# Reading a minibinder interface on the methyltransferase RlmCD

An aspartate followed by two prolines marks the end of an exposed strand in RlmCD, a 23S rRNA (uracil-C(5))-methyltransferase from the Terrabacteria group. A 72-residue minibinder was modelled against this site. Every structure and binding outcome here was computed, and none came from experiment.

Target sequence: MARQGLRPDVVVLDPPRRGCAREALDAVIAMKAPRLVYVSCEPGTLARDLRYLAIRGYQVREVQPVDMFPWTHHVESIVLMTNSGLKGK

Starting binder: QNFKNRLAALLSPSSVRSSMRALSDPKEFRRQLRLFREEGGELVFTDERGREIVVRKAPGFPHILVIRPRKQ

The predicted pose of the binder on its target:
Amino acid sequence: MARQGLRPDVVVLDPPRRGCAREALDAVIAMKAPRLVYVSCEPGTLARDLRYLAIRGYQVREVQPVDMFPWTHHVESIVLMTNSGLKGK
Amino acid sequence: QNFKNRLAALLSPSSVRSSMRALSDPKEFRRQLRLFREEGGELVFTDERGREIVVRKAPGFPHILVIRPRKQ
Repeated sequence: MARQGLRPDVVVLDPPRRGCAREALDAVIAMKAPRLVYVSCEPGTLARDLRYLAIRGYQVREVQPVDMFPWTHHVESIVLMTNSGLKGK
Repeated sequence: QNFKNRLAALLSPSSVRSSMRALSDPKEFRRQLRLFREEGGELVFTDERGREIVVRKAPGFPHILVIRPRKQ
């Protein structure tokens, strides 16, 4: 009753190139935040982690590119995801 | 403060577009995010709706930040 129902409004994930450990993603999902912001420097692990989050109800809403040097093959992005089933705060 | 303003915009319930507009300089956002993570502790600010907001790292997960209103 005391702290169990506490929910963040937003959780920001800023992992290294390997992406998030499964344990970290599970912890984020358990927090039941309605919005997630994922900051990515590696498109492969981004896609993997977003897919895992999508299975748990988080839908991609926006993708903001971060790459200031498009010719460098360095792809960074910030992704906003929401879970409408957790809305209602 | 620019970082506080960016985080405050992410809390907007009204529009996804408004949240992403707060990230109009995403390279700077990422730089400030990394500095906050390295410094540690917590950040407290008042959002545009007057709510007092607390930002801190998730215990045990140094790559994850939790943003929520202060309970009181």

The binder's third strand paired with the target backbone from Asp9 to Asp14. Its helices covered a sheet surface that included target Val37, Val39, Ile78 and Leu80, and its arginines formed salt bridges with target Asp9, Asp14 and Glu76. Each mutant was built on the current lead, the best design so far, and compared with it. Mutations always refer to the binder.

## 1. P26G/L33V/H63F

P26G/L33V/H63F was computed to be strongly unfavorable. In the binder's third helix, Pro26 had rested on target Gln64, Val66 and Ile78, and Leu33 on target Val12 and Asp14. Binder His63 had hydrogen-bonded to target Asp14 through the backbone. Smaller helix residues may have weakened packing, but no reliable complex emerged to show it.

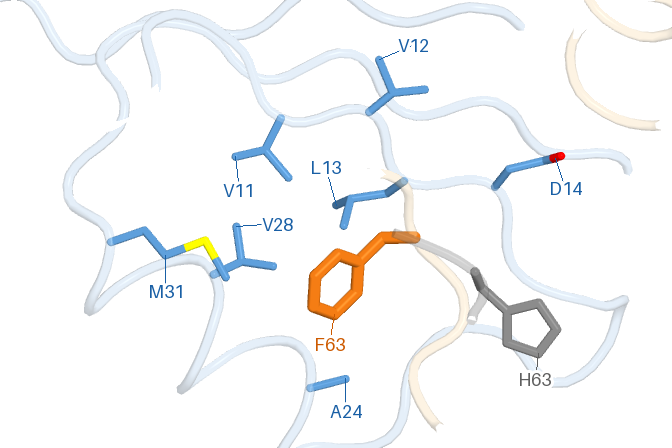
H63F near target Leu13, Asp14 and Val28, with the old side chain gray, the new one orange and target residues blue. Only one of the repeated predictions is pictured each time, with dashes for its possible hydrogen bonds; the text goes by what most predictions agree on, which may be fewer bonds.

## 2. L11F/S19W/H63I

Predicted affinity decreased sharply with L11F/S19W/H63I. Binder Leu11 had touched target Asp9 and Val10, Ser19 had hydrogen-bonded to target Arg35, and the loop residue His63 had lain against target Pro15 and Pro16. The mutant's placement was uncertain, leaving the cause unresolved.

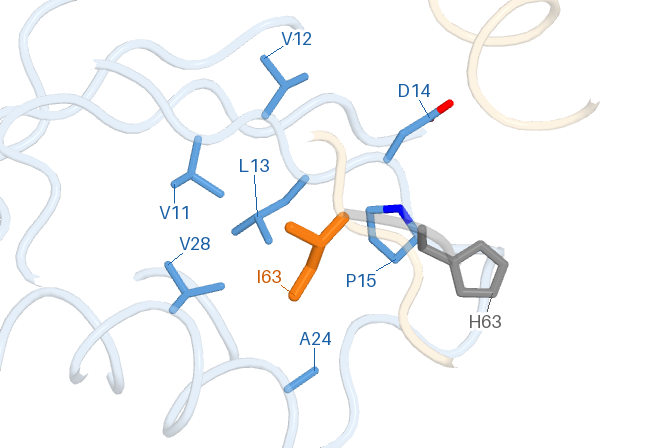
H63I beside target Leu13, Asp14 and Pro15.

## 3. L23E/F29Q/R30H

L23E/F29Q/R30H underperformed badly in silico. Binder Leu23 and Phe29 had covered target Ile78, while Arg30 had paired with target Glu76. The binder shifted, and none of the replacements held a steady contact. Polar groups probably suited this hydrophobic patch poorly, and histidine lacks arginine's reach and dependable charge.

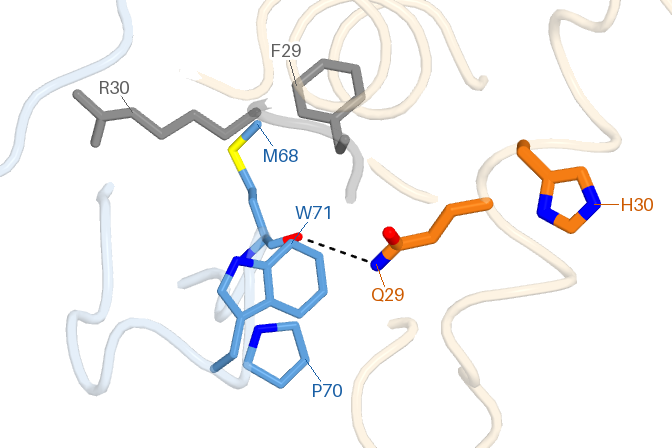
R30H and F29Q with target Met68, Pro70 and Trp71, the old binder overlaid on the new pose.

## 4. L11F/F61V/L65Q

The predicted effect of L11F/F61V/L65Q was strongly negative. Binder Phe61 had reached from a loop to target Glu23, Ala24 and Ala27, and Leu65 had paired its backbone with target Val12. Valine may have been too short to replace the ring, although no trustworthy binding mode was found.

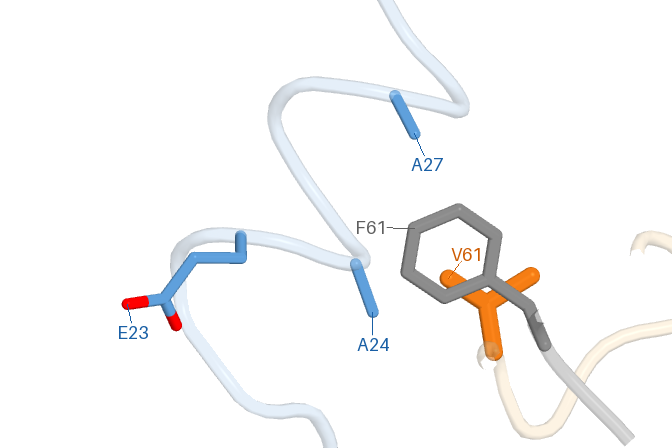
F61V facing target Glu23, Ala24 and Ala27.

## 5. L10R/R51H/L65Y

L10R/R51H/L65Y was expected to be a much weaker binder. Tyr65 kept the backbone bond to target Val12 and added packing there. However, binder residue 10 lost its hold on target Arg35 and Val37, and residue 51 its salt bridge to target Asp9. An arginine near target Arg35 may have been repelled.

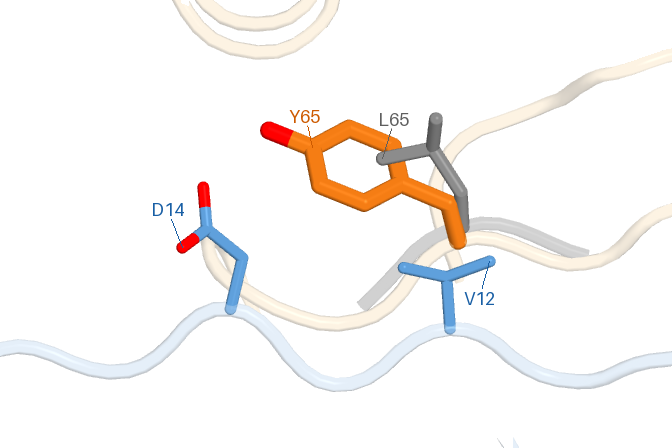
L65Y alongside target Val12 and Asp14.

## 6. L23F/K27Q/L65G

L23F/K27Q/L65G fell far below the current lead in silico, without a dependable pose. Binder Leu23 and Lys27 had contacted target Ile78 and Val66, respectively. Glycine's flexibility could have loosened the strand where binder residue 65 paired with target Val12.

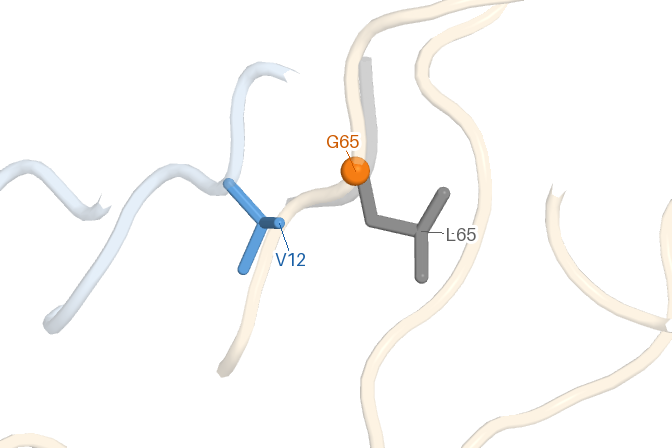
L65G opposite target Val12.

## 7. L11A/S14K/V66Q

Predicted affinity increased with L11A/S14K/V66Q, which became the current lead. Binder residue 11, in the first helix, exchanged packing on target Asp9 and Val10 for a backbone hydrogen bond to target Arg35. Binder Gln66 lay on target Pro8 and Met31 as valine had, while Lys14 made no lasting contact. Binder Arg68 also gained a bond to the backbone of target Leu6. The added hydrogen bonds may explain the gain, though no single mutation could be credited.

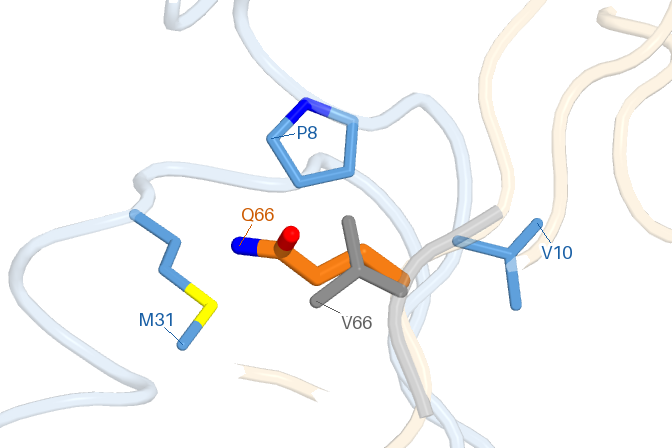
V66Q among target Pro8, Val10 and Met31.

## 8. A11L/S19Y/L23I

A11L/S19Y/L23I was computed to be unfavorable. Binder Leu11 retained the bond to target Arg35, which therefore did not require alanine. In the second helix, Tyr19 packed on target Glu62 and Leu80 and bonded to the backbone of target Ile78, and Ile23 added target Gln64. Yet binder Val16 left target Arg61 and Leu80, so the new contacts may have come at the expense of old ones.

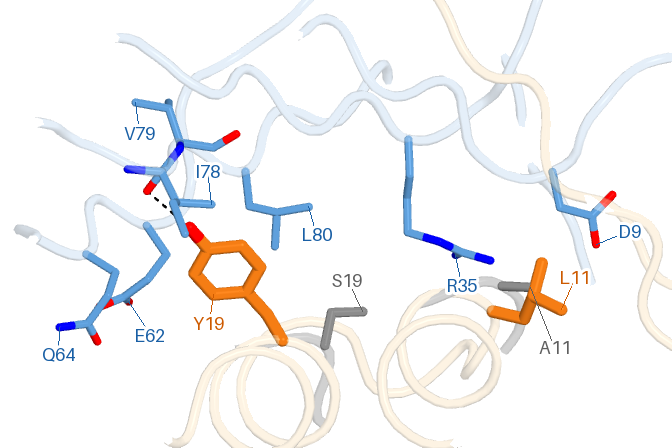
S19Y and A11L with target Asp9, Arg35, Glu62, Ile78 and Leu80.

## 9. F29L/I64K/L65F

F29L/I64K/L65F was expected to bind far more weakly and could not be placed with confidence. Binder Phe29 had touched target Ile78, and Leu65 had paired with target Val12. Binder Ile64 had sat against target Ala24 and Val28, a nonpolar surface likely to disfavor lysine's charge.

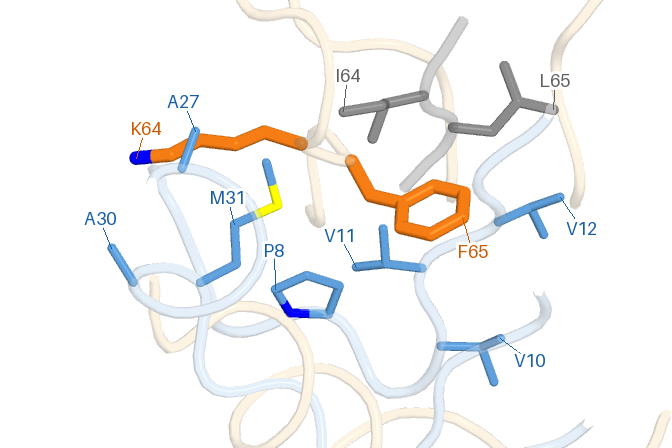
L65F and I64K near target Val10, Val12 and Met31, the mutant overlaid on the earlier pose.

## 10. K27R/F29W/F61L

For K27R/F29W/F61L, the predicted effect was large and negative. Binder Arg27 remained peripheral, and Trp29 added target Val39 to its Ile78 contact. Binder Leu61 kept target Ala24 and Ala27 but lost Glu23, and binder Leu33 left target Val12. The bulkier indole may have disturbed neighboring packing.

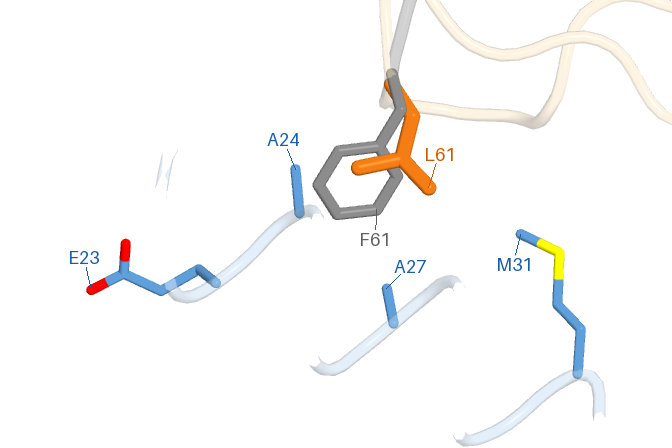
F61L by target Glu23, Ala24, Ala27 and Met31.

## 11. L23M/R30P/I64V

Predicted affinity dropped steeply for L23M/R30P/I64V, which gave no convincing complex. The changes at binder positions 23 and 64, facing target Ile78 and Val28, were conservative. Proline at 30, however, could not form the salt bridge to target Glu76 and probably strained the third helix.

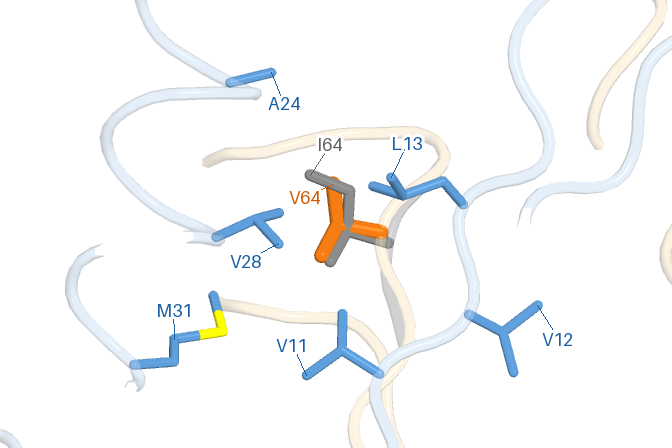
I64V near target Leu13, Ala24 and Val28.

## 12. L10R/I64D/I67V

L10R/I64D/I67V was computed to be highly unfavorable, and its pose was uncertain. It introduced charges where binder Leu10 had met target Val37 and Ile64 had met target Val28, plausibly at a cost in desolvation. It also shortened binder Ile67, which had packed on target Val10.

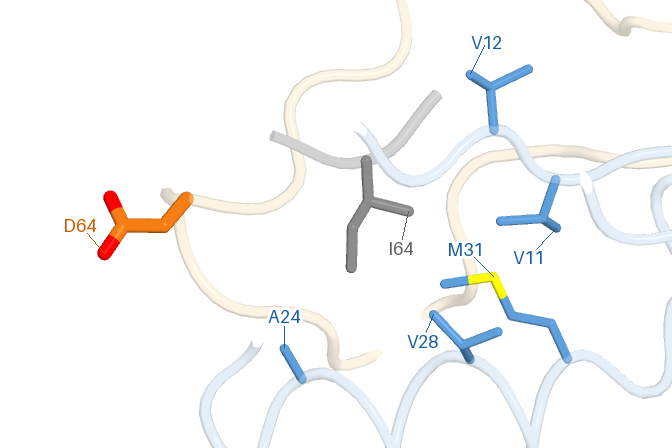
I64D near target Ala24, Val28 and Met31, the mutant superposed on the earlier pose.

## 13. S19F/M20D/K71M

S19F/M20D/K71M left predicted affinity about unchanged and was not retained. Binder Phe19 spread across target Glu62, Gln64, Ile78, Val79 and Leu80, and Met71 picked up target Leu6. Binder Asp20 gave up methionine's packing and brought a like charge near target Glu62. Gains and losses may have cancelled.

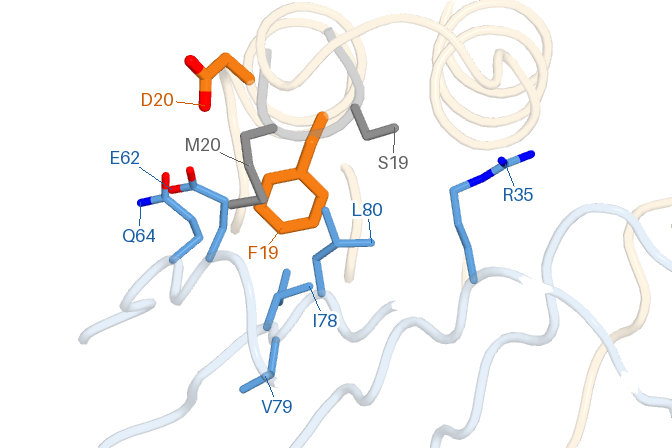
S19F and M20D over target Glu62, Gln64, Ile78 and Leu80.

## 14. L23I/R37K/I67L

L23I/R37K/I67L underperformed by a wide margin in silico. Binder Ile23 still touched target Ile78, Lys37 kept the salt bridge to target Asp14, and Leu67 preserved strand pairing with target Asp9 and Val10. Binder Arg34 no longer packed on target Asp14, but the contacts did not explain so large a decline.

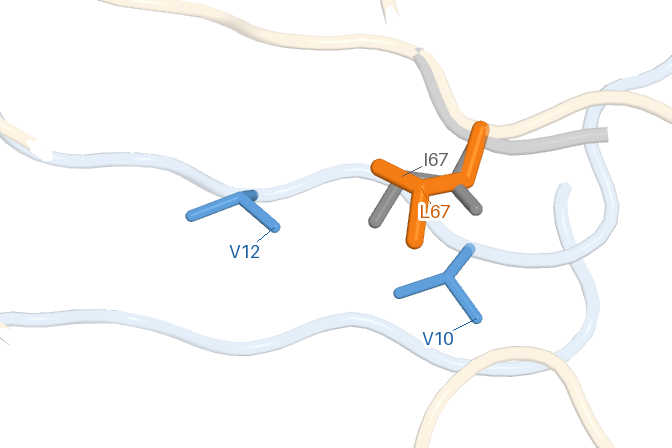
I67L beside target Val10 and Val12.

## 15. P13Y/P26Y/R30Y

P13Y/P26Y/R30Y was expected to be a far weaker binder. Binder Tyr13 gained a backbone bond to target Arg35, Tyr26 covered target Gln64, Val66 and Ile78, and Tyr30 touched target Glu76 without a salt bridge. The binder moved, perhaps to accommodate the rings. New bonds to target Glu62 appeared, but binder Ala11 and Val16 lost their contacts.

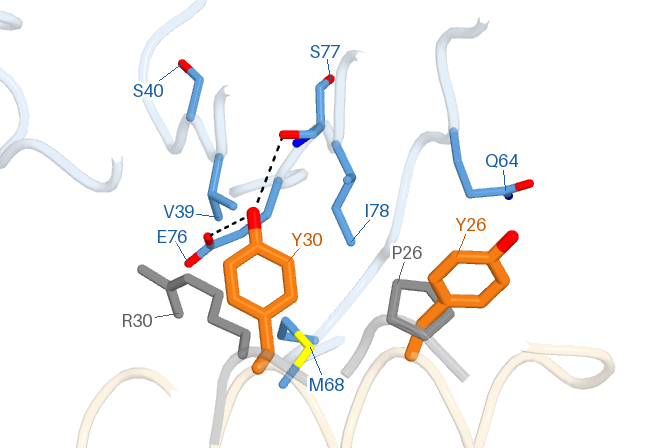
R30Y and P26Y with target Val39, Gln64, Glu76 and Ile78.

## 16. M20R/L23Y/K27D

The predicted effect of M20R/L23Y/K27D was markedly negative. Binder Tyr23 reached target Gln64 and Ile78, but Arg20 abandoned methionine's contacts with target Glu62, Gln64 and Leu80. Binder Asp27 sat near target Glu76, and repulsion may explain why binder Phe29 and Leu33, in the same helix, lost packing.

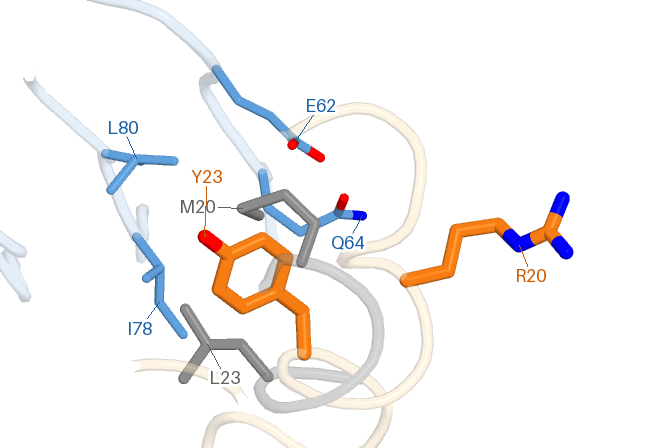
M20R and L23Y with target Glu62, Gln64, Ile78 and Leu80, the old binder superposed on the new pose.

## 17. P13G/L65I/P69V

P13G/L65I/P69V outperformed the current lead in silico and replaced it. Binder Gly13 formed a backbone bond to target Arg35, and Val69 formed one to target Asp9. Removing prolines frees backbone amides, which may have helped. Binder Ile65, a residue well suited to strands, kept its pairing with target Val12. Binder Leu23 gained target Val37, while Phe29 lost target Ile78, Arg51 its salt bridge and Arg68 its bond to target Leu6.

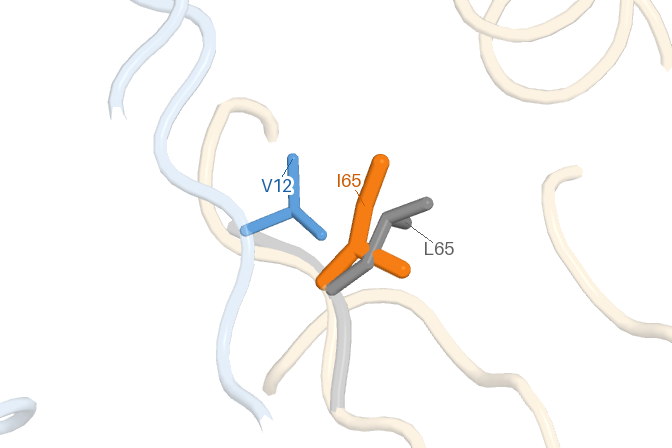
L65I opposite target Val12.

## 18. K14Y/S24A/R68K

K14Y/S24A/R68K was computed to be roughly neutral, so the current lead stood. Binder Tyr14 made no steady contact, and Ala24 only grazed target Gln64. Binder Lys68 added a salt bridge to target Asp9 and a bond to the backbone of target Arg7, perhaps too exposed to solvent to contribute much.

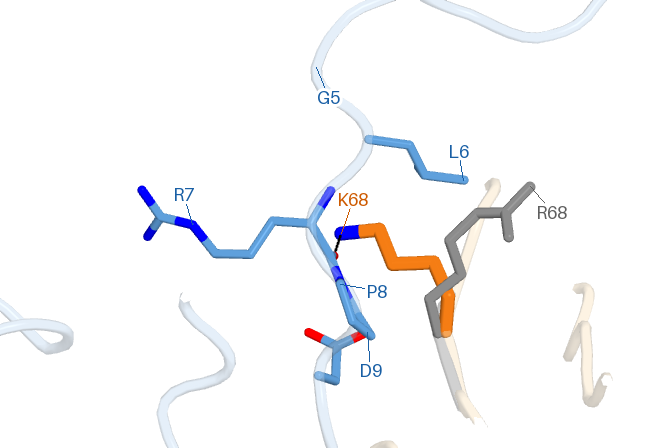
R68K along target Leu6, Arg7, Pro8 and Asp9.

## What the target asks of a binder

The best design came from mutant 17 and carried L11A/P13G/S14K/L65I/V66Q/P69V. It was predicted to bind more strongly than the starting design, with a confidently modelled interface.

Final binder: QNFKNRLAALASGKSVRSSMRALSDPKEFRRQLRLFREEGGELVFTDERGREIVVRKAPGFPHIIQIRVRKQ

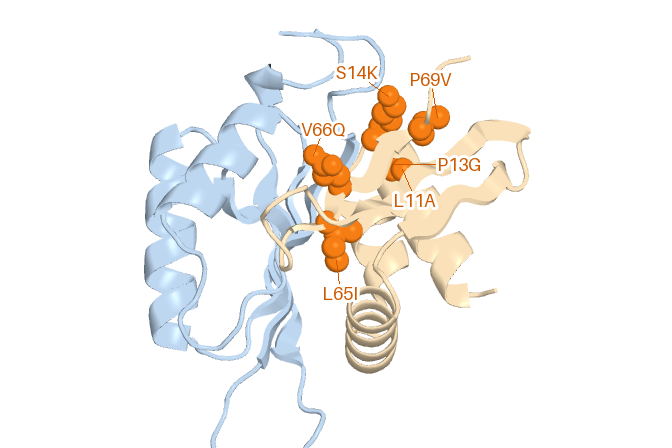
The final complex, with the target pale blue, the binder pale orange and side chains that differ from the start as orange spheres.

The predictions favored backbone recognition in two places. Binder residues 63, 65, 67 and 69 hydrogen-bonded along the target strand from Asp14 to Asp9, and residues 10, 11 and 13 bonded to target Arg35. The best design had small residues at 11 and 13, histidine at 63, isoleucines at 65 and 67, and valine at 69.

Around these bonds, the models favored nonpolar packing: binder Val16 and Met20 on target Leu80, Leu23 and Pro26 on target Ile78, Leu33 on target Val12, Phe61 on the target helix at Ala24, and Ile64 on target Val28. Binder Arg30 and Arg37 supplied positive charge for target Glu76 and Asp14.

Because mutations came in groups, the cautions are inferences. The predictions argued against charges at binder positions 10, 23 and 64, acids facing target Glu62 or Glu76, and replacing binder Arg30 or His63. Extra contacts from larger aromatic residues in the helices never brought a predicted gain.